Designing a minibinder against 5-carboxymethyl-2-hydroxymuconate isomerase

An isoleucine juts from a helix of the target, 5-carboxymethyl-2-hydroxymuconate isomerase from Pseudomonadota, with polar residues on one side and small alanines on the other. The starting binder has 72 residues, forming two helices joined by a tyrosine-rich loop. All structures here are predictions, and the outcomes are computed from them, not measured.

Target sequence: MPHIVVESTAGLLSRLDFMQIMHTIHIDLAATGHAQLGDFKSRVHACHAALAGNDPHAEFVIARLITTNPRPREVQRQMAQIIHDRLVAAINAFDSPFWWQCCVFIESAERSSYLKTDSRQQSGLTFNAAPIS

Starting binder: SEAREELIRALEAGIENLRDQIDYYENGSGPYYYYYYYYSEYYSEEEQRRYTLRMLRRNLEYFEELLAELRQ

Computed backbone of the complex, before any changes:
């Protein structure tokens, strides 16, 4: 199931509405038809310390899209592009006085290395659900 | 609010896209990436099409429910 893990420097974190950003990312991703809306889990972490090159005032956000279901490379890039574009648009909505960067990684994990329990689905998927989570 | 309005716009665009995809899967001739295409060894093309349509319709229902909630 897709996970989106975001790490943000403090300046960007304080200026961005990450709950709204994550909601719109999930909506955009589900709209592609490559995943169900309820399959996404996203979180944002604050960087305790961060440095870009030799600039202690630079800001950045890094997102990791982690999937276990195989998808063509073009689909993975489309999903990463959606995440990237929502983050960049949110940052561009204000005039930043500092150097900032937005980075998105695509990561695949082997399905055999992933365990999940969903309290609403502990008896497995129903007859109306996909045979694989 | 500005956040609420952005969410509404994303849902409206998403609903349009989902409806277009549903119509295409019901009435068109592809090409499309079926949700289960990568498991084609285990599922017939018709089974893959049926599951893909079911997933699209579930997403559409969710989007419509969220949109209705936001407009109250």

The isoleucine is target I27. Binder helix 1 lies along target Q20 to A31, while helix 2 meets target I27 to L37. Every change is made in the binder and compared with the running best, initially the starting design.

Step 1. E6A removes a helix 1 glutamate that rests on target Q20 and forms a salt bridge with target R86. Predicted binding is about the same, and the change is not kept. Alanine still touches Q20, and binder Y34 gains contact with target H34. The salt bridge appears dispensable.

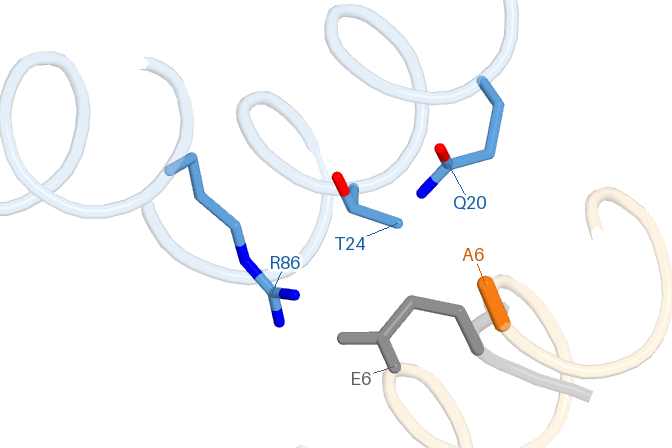
E6A beside target Q20, T24 and R86, with the old side chain gray, the new one orange and target residues blue. Here and below, any dashes link polar atoms that lie close in one sampled model; the discussion ignores those that don't recur across predictions.

Step 2. L7F+R58H replaces a helix 1 leucine lying against target H23 and T24, and a helix 2 arginine grazing target Q36. The pair performs about as well in silico and is set aside. F7 also reaches target Q20 and I27, but binder E6 loses Q20, and H58 remains peripheral. Broader nonpolar coverage brings no evident gain here.

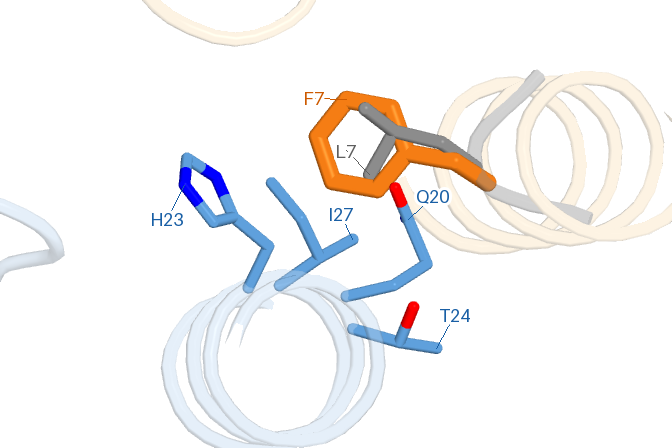
L7F with target Q20, H23, T24 and I27.

Step 3. T52Q alters a helix 2 threonine with no consistent target contact. The variant is predicted to bind better and becomes the running best. Q52 hydrogen-bonds to the backbone of target G33, probably because the longer side chain can carry its amide to a loop that threonine cannot reach.

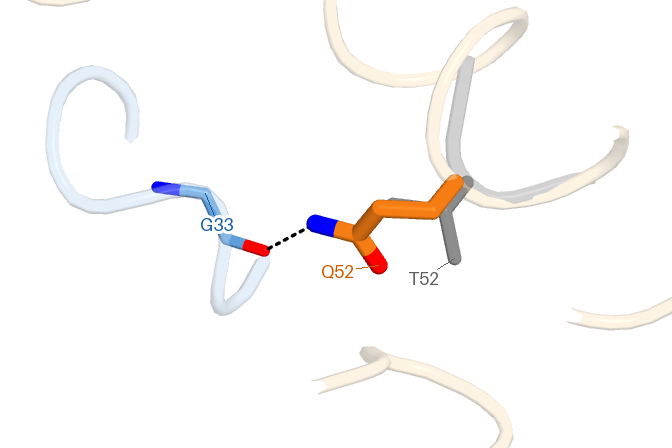
T52Q with target G33.

Step 4. L7Q+L18M+L66E exchanges leucines that touch target H23 and T24 (L7), rest on target A31 (L18) and skim H23 (L66). This combination underperforms in silico and is dropped. Q7 and E66 both hydrogen-bond to H23, while M18 stays on A31. The new bonds may not repay the cost of shedding water from polar groups, though no single change can be blamed.

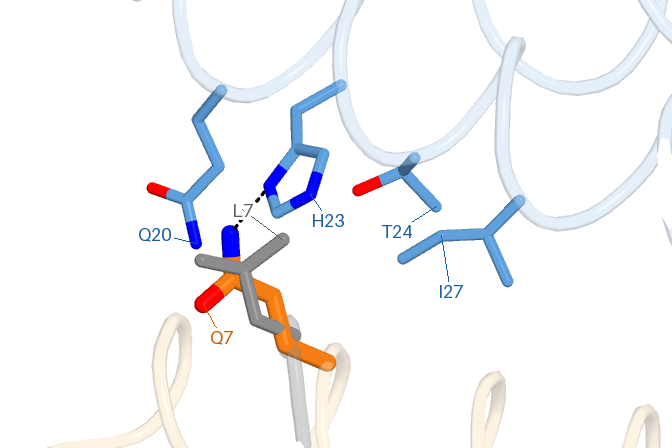
L7Q with target Q20, H23, T24 and I27.

Step 5. N17K+Y35Q+M55I spans helix 1, the loop and helix 2. N17 grazes target A31, Y35 grazes target G33, and M55 lies across target G33, A35 and Q36. The design outperforms the running best in silico, and all three changes carry forward. K17 remains marginal, Q35 brushes target H34 and N69 to R71, and I55 rests on Q36 alone. These contacts do not explain the gain.

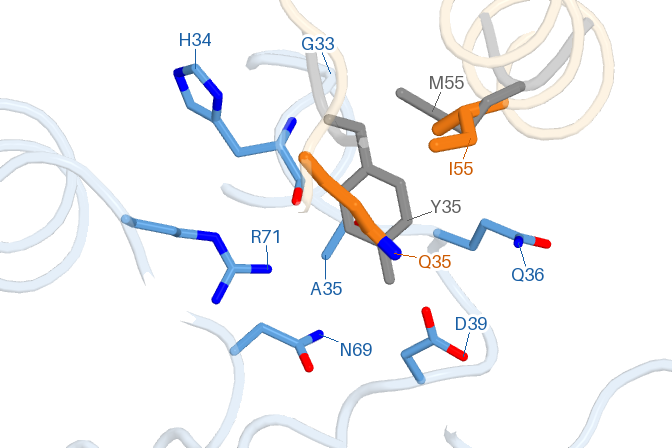
M55I and Y35Q with target G33 to Q36, N69 and R71.

Step 6. Q35N+R54K+I55V shortens the lightly engaged Q35, the non-contacting R54, and I55, which sits on target Q36. Predicted binding hardly moves, so the running best stands. N35 and K54 have no lasting contacts, while V55 still meets Q36. A smaller branched side chain seems sufficient there.

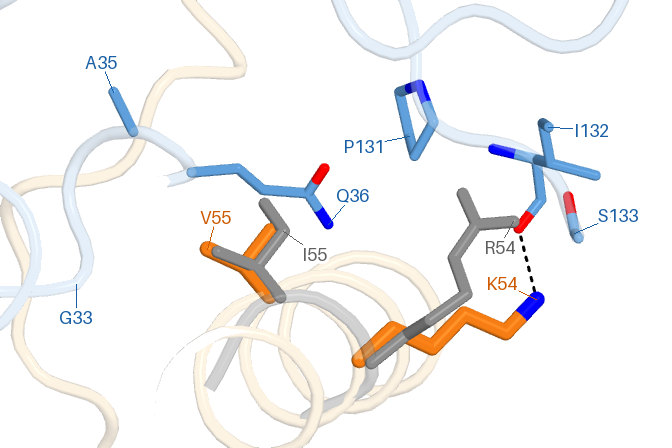
I55V and R54K with target G33, A35, Q36 and P131 to S133.

Step 7. Y37N+F63W changes a loop tyrosine on target P72 and a helix 2 phenylalanine nestled among target I27, A30, A31 and L37. The pair is predicted to bind far worse and is discarded. No reliable binding arrangement emerges. Tryptophan may be too large for this hydrophobic patch, but losing the tyrosine's contact could also matter.

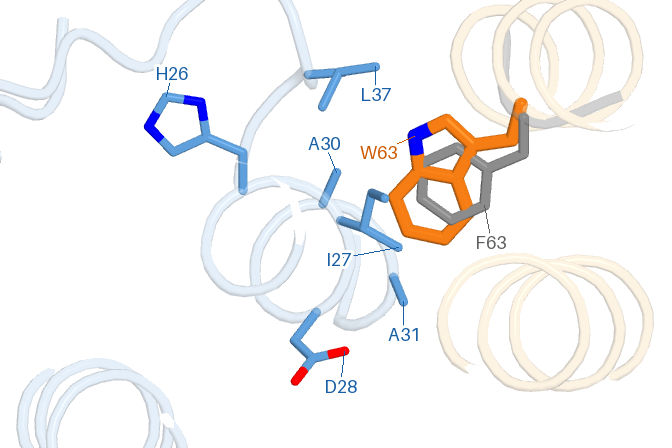
F63W laid onto the earlier design's pose, with target I27, A30, A31 and L37.

Step 8. R58L+N59D replaces neighbours on helix 2. R58 hydrogen-bonds to target Q36, while N59 touches Q36 and hydrogen-bonds to the backbone of target A30, A35 and L37. The variant underperforms by a wide margin in silico and is not kept. Its placement is uncertain. Aspartate cannot donate hydrogen bonds as asparagine does and would put a charge near backbone carbonyls, a plausible cause alongside the loss of arginine.

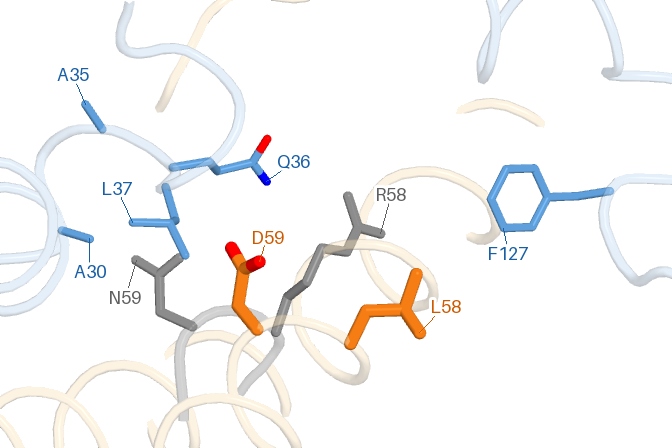
N59D and R58L with target A30, A35, Q36 and L37.

Step 9. L18F+Y36S changes the leucine on target A31 and a loop tyrosine just reaching target A129. Predicted binding is much worse, and both are dropped. The model cannot place this binder with confidence. A rigid ring may crowd A31, or serine may unsettle the loop.

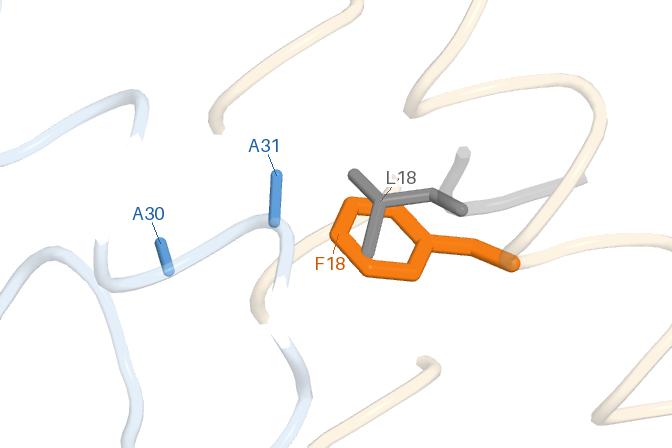
L18F with target A30 and A31.

Step 10. L7R+A10Q swaps nonpolar helix 1 residues: L7 on target H23 and T24, and A10 on target I27. The result is predicted to bind better and takes over as the running best. R7 hydrogen-bonds to T24 and the backbone of target Q20 while lying against H23 and I27. Q10 covers T24 and I27, and hydrogen-bonds to target D28 and the T24 backbone. Elsewhere, binder Y51 bonds to the backbone of target I132, binder I55 gains target A35, and the E6 salt bridge disappears. Long side chains with polar tips probably suit this mixed surface by covering I27 while reaching its polar neighbours.

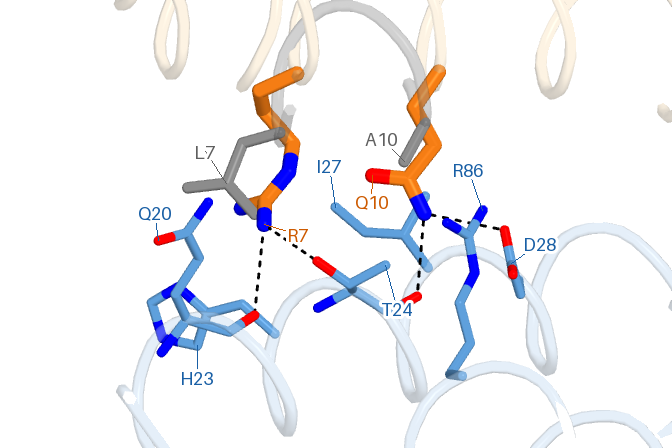
L7R and A10Q with target Q20, H23, T24, I27 and D28.

Step 11. N59S shortens the asparagine that touches target A30 and Q36 and bonds to the backbone of target A30, A35 and L37. On its own, it underperforms severely in silico and is discarded. No dependable pose is found. Serine is probably too short to bridge these backbone groups. Together with step 8, this suggests a need for both the reach and the hydrogen-bonding pattern of an amide.

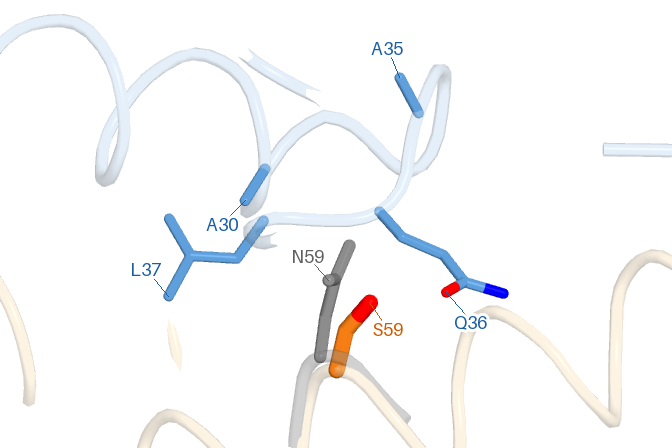
N59S laid onto the earlier design's pose, with target A30, A35, Q36 and L37.

Step 12. Q10I+L11I+G14A alters helix 1, where Q10 bonds to target T24 and D28 and covers target I27, L11 rests on I27, and G14 skims target A31. The trio is predicted to bind far worse and is dropped. I10 merely touches T24, I11 stays on I27, and A14 brushes I27 and A31. Binder R7 loses its T24 bond and I27 contact, and binder Y43 leaves target I132. Lost hydrogen bonds are a likely cause, though branching and added bulk could also shift the helix.

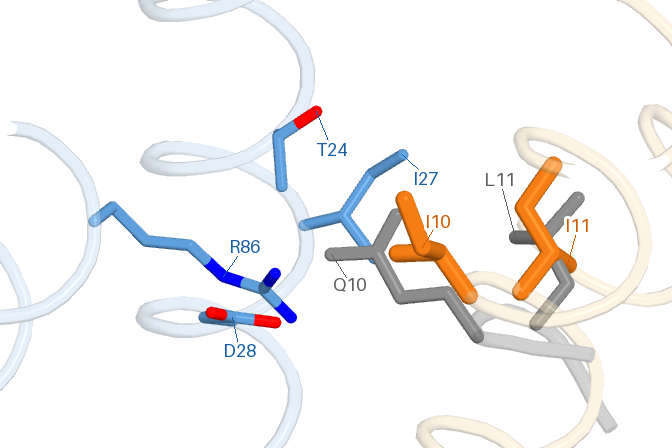
Q10I and L11I with target T24, I27 and D28.

Step 13. R7L restores leucine in place of the arginine that bonds to target Q20 and T24 and covers target H23 and I27. The reversal underperforms in silico, so R7 stays. L7 only grazes I27, and binder Y43 and Y51 both lose target I132. This isolates a contribution from arginine, whose combined reach and hydrogen bonding probably hold the binder in register.

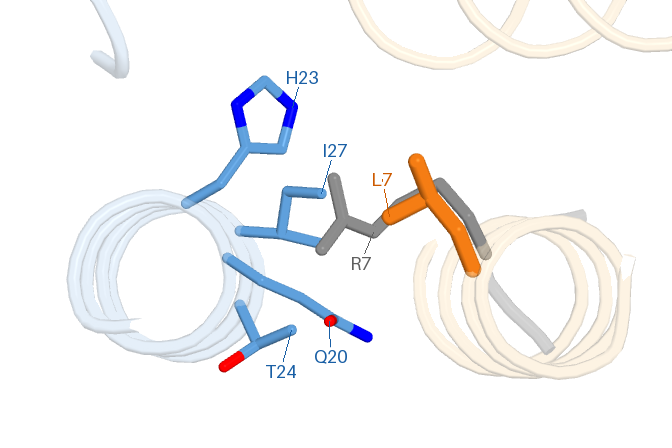
R7L with target Q20, H23, T24 and I27.

Step 14. Y36T+Y39D+Y43L replaces loop tyrosines. Y36 has no regular partner, Y39 brushes target P70 and R111, and Y43 rests on target I132. The variant is about level in silico and is not adopted. The pose shifts: T36 makes a backbone hydrogen bond to target N69, D39 grazes R111, and both L43 and binder Y51 are off I132. The loop appears able to trade one set of contacts for another.

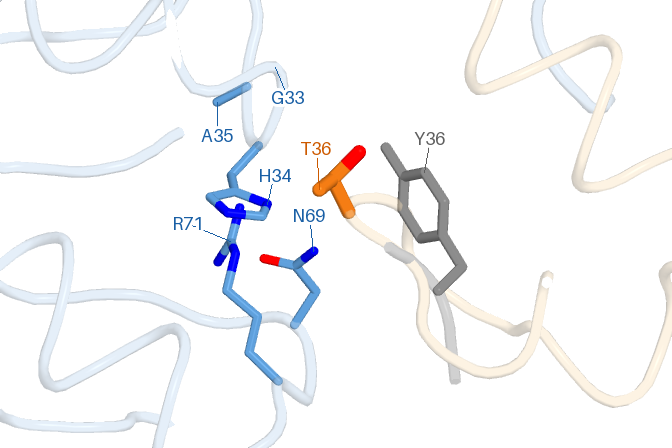
Y36T with target G33, H34, A35, N69 and R71, the old binder laid onto the new pose.

Step 15. Q21V+Y39Q+Y51T changes Q21 on helix 1, which bonds to the backbone of target A31; Y39, which skims target P70 and R111; and Y51 on helix 2, which touches and bonds to target I132. The design is predicted to bind much worse and is discarded. It has no trustworthy pose. Step 14 tolerates replacing Y39 and losing the Y51 contacts, so suspicion falls on valine's inability to make the Q21 bond, though this is not tested alone.

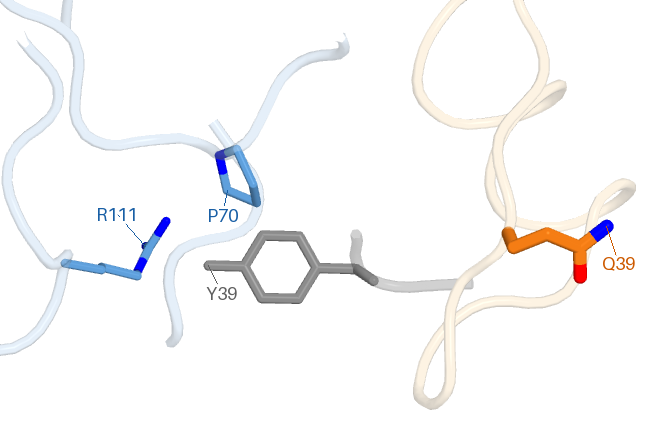
Y39Q laid onto the earlier design's pose, with target P70 and R111.

Step 16. Y36F removes the hydroxyl from a loop tyrosine with no persistent target contact. Predicted binding is essentially unchanged, and tyrosine stays. F36 brushes target P131, and binder Y51 loses its bond to target I132. Neither the hydroxyl nor that bond seems important.

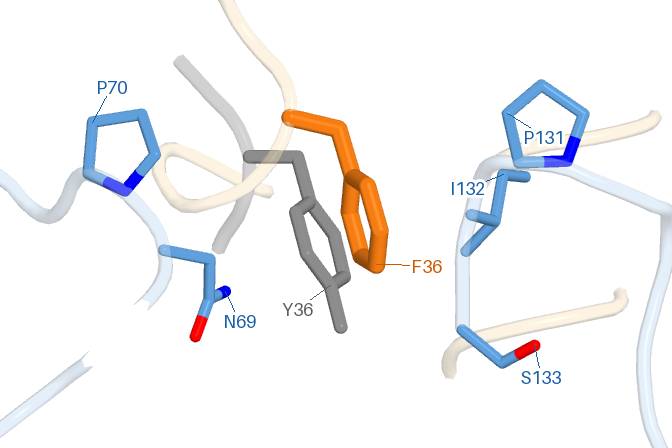
Y36F with target N69, P70 and P131 to S133.

Step 17. S40Y enlarges a loop serine that makes no stable contact. It roughly matches the running best in silico and is left out. Y40 only just reaches target I132, probably burying too little surface to matter.

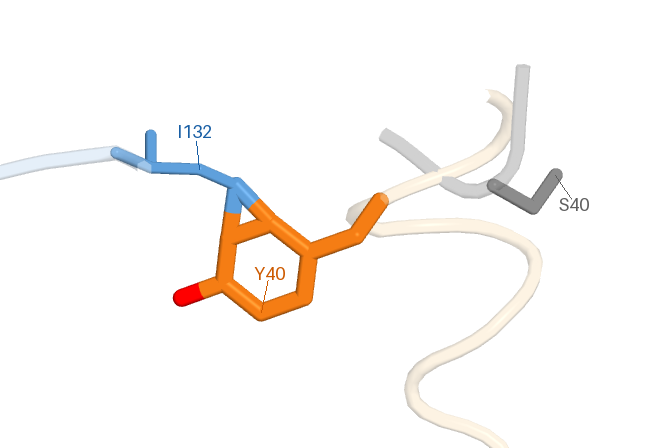
S40Y with target I132.

Step 18. Y36F+S40Y combines those changes at two loop positions lacking regular target partners. The pair makes no clear difference to predicted binding and is not kept. Neither ring settles on the target, and binder Y51 no longer rests against target I132, again suggesting a forgiving edge of the interface.

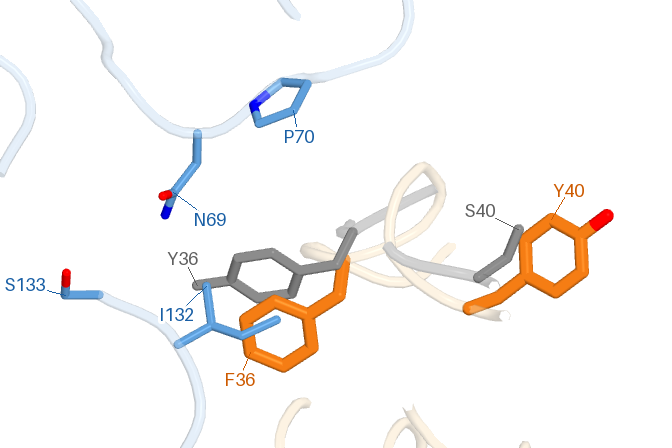
Y36F and S40Y with target N69, P70, I132 and S133.

Step 19. G14L+Q35K+F63W replaces the glycine close to target A31, the glutamine brushing target H34, P70 and P72, and the phenylalanine on target I27, A30, A31 and L37. The variant underperforms heavily in silico and is dropped. No convincing complex is predicted. Both designs containing W63 fare this way, as do both that enlarge G14, which suggests crowding near A31. Neither change is tested in isolation.

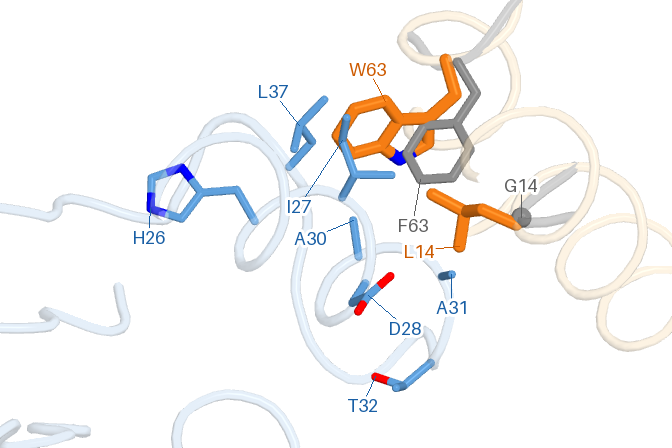
F63W and G14L laid onto the earlier design's pose, with target I27, A30, A31, T32 and L37.

The overall best is the step 10 design, carrying L7R+A10Q+N17K+Y35Q+T52Q+M55I. It is predicted to bind far better than the start, with a confidently modelled interface.

Final binder: SEAREERIRQLEAGIEKLRDQIDYYENGSGPYYYQYYYYSEYYSEEEQRRYQLRILRRNLEYFEELLAELRQ

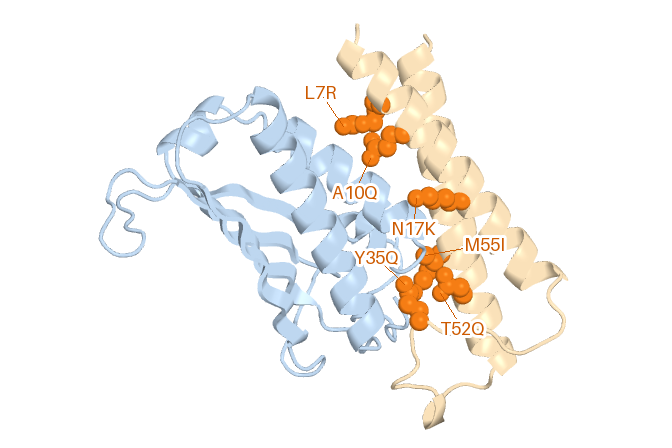
The final complex, with the target pale blue, the binder pale orange and side chains that differ from the start as orange spheres.

For this target, the predictions favor a snug hydrophobic centre bordered by hydrogen bonds, many to the target's backbone. Binder F63, L11, L18 and Y62 cover target I27, A30, A31 and L37, with glycine at binder position 14 leaving room. Asparagine at binder position 59 secures the backbone of target A30, A35 and L37, while glutamines at 52 and, less certainly, 21 reach target G33 and A31. Along target Q20 to D28, long side chains with polar tips are favored: arginine at binder position 7 and probably glutamine at 10. At binder position 55, isoleucine or valine suits target Q36.

The predictions argue against shortening N59 or restoring leucine at position 7. More tentatively, since these changes come only in combinations, they disfavor a charge at 59, isoleucine at 10 and extra bulk at 14, 18 or 63. The salt bridge to target R86 and the loop contacts near target I132 appear optional, and added aromatic surface in the binder's loop brings no predicted gain.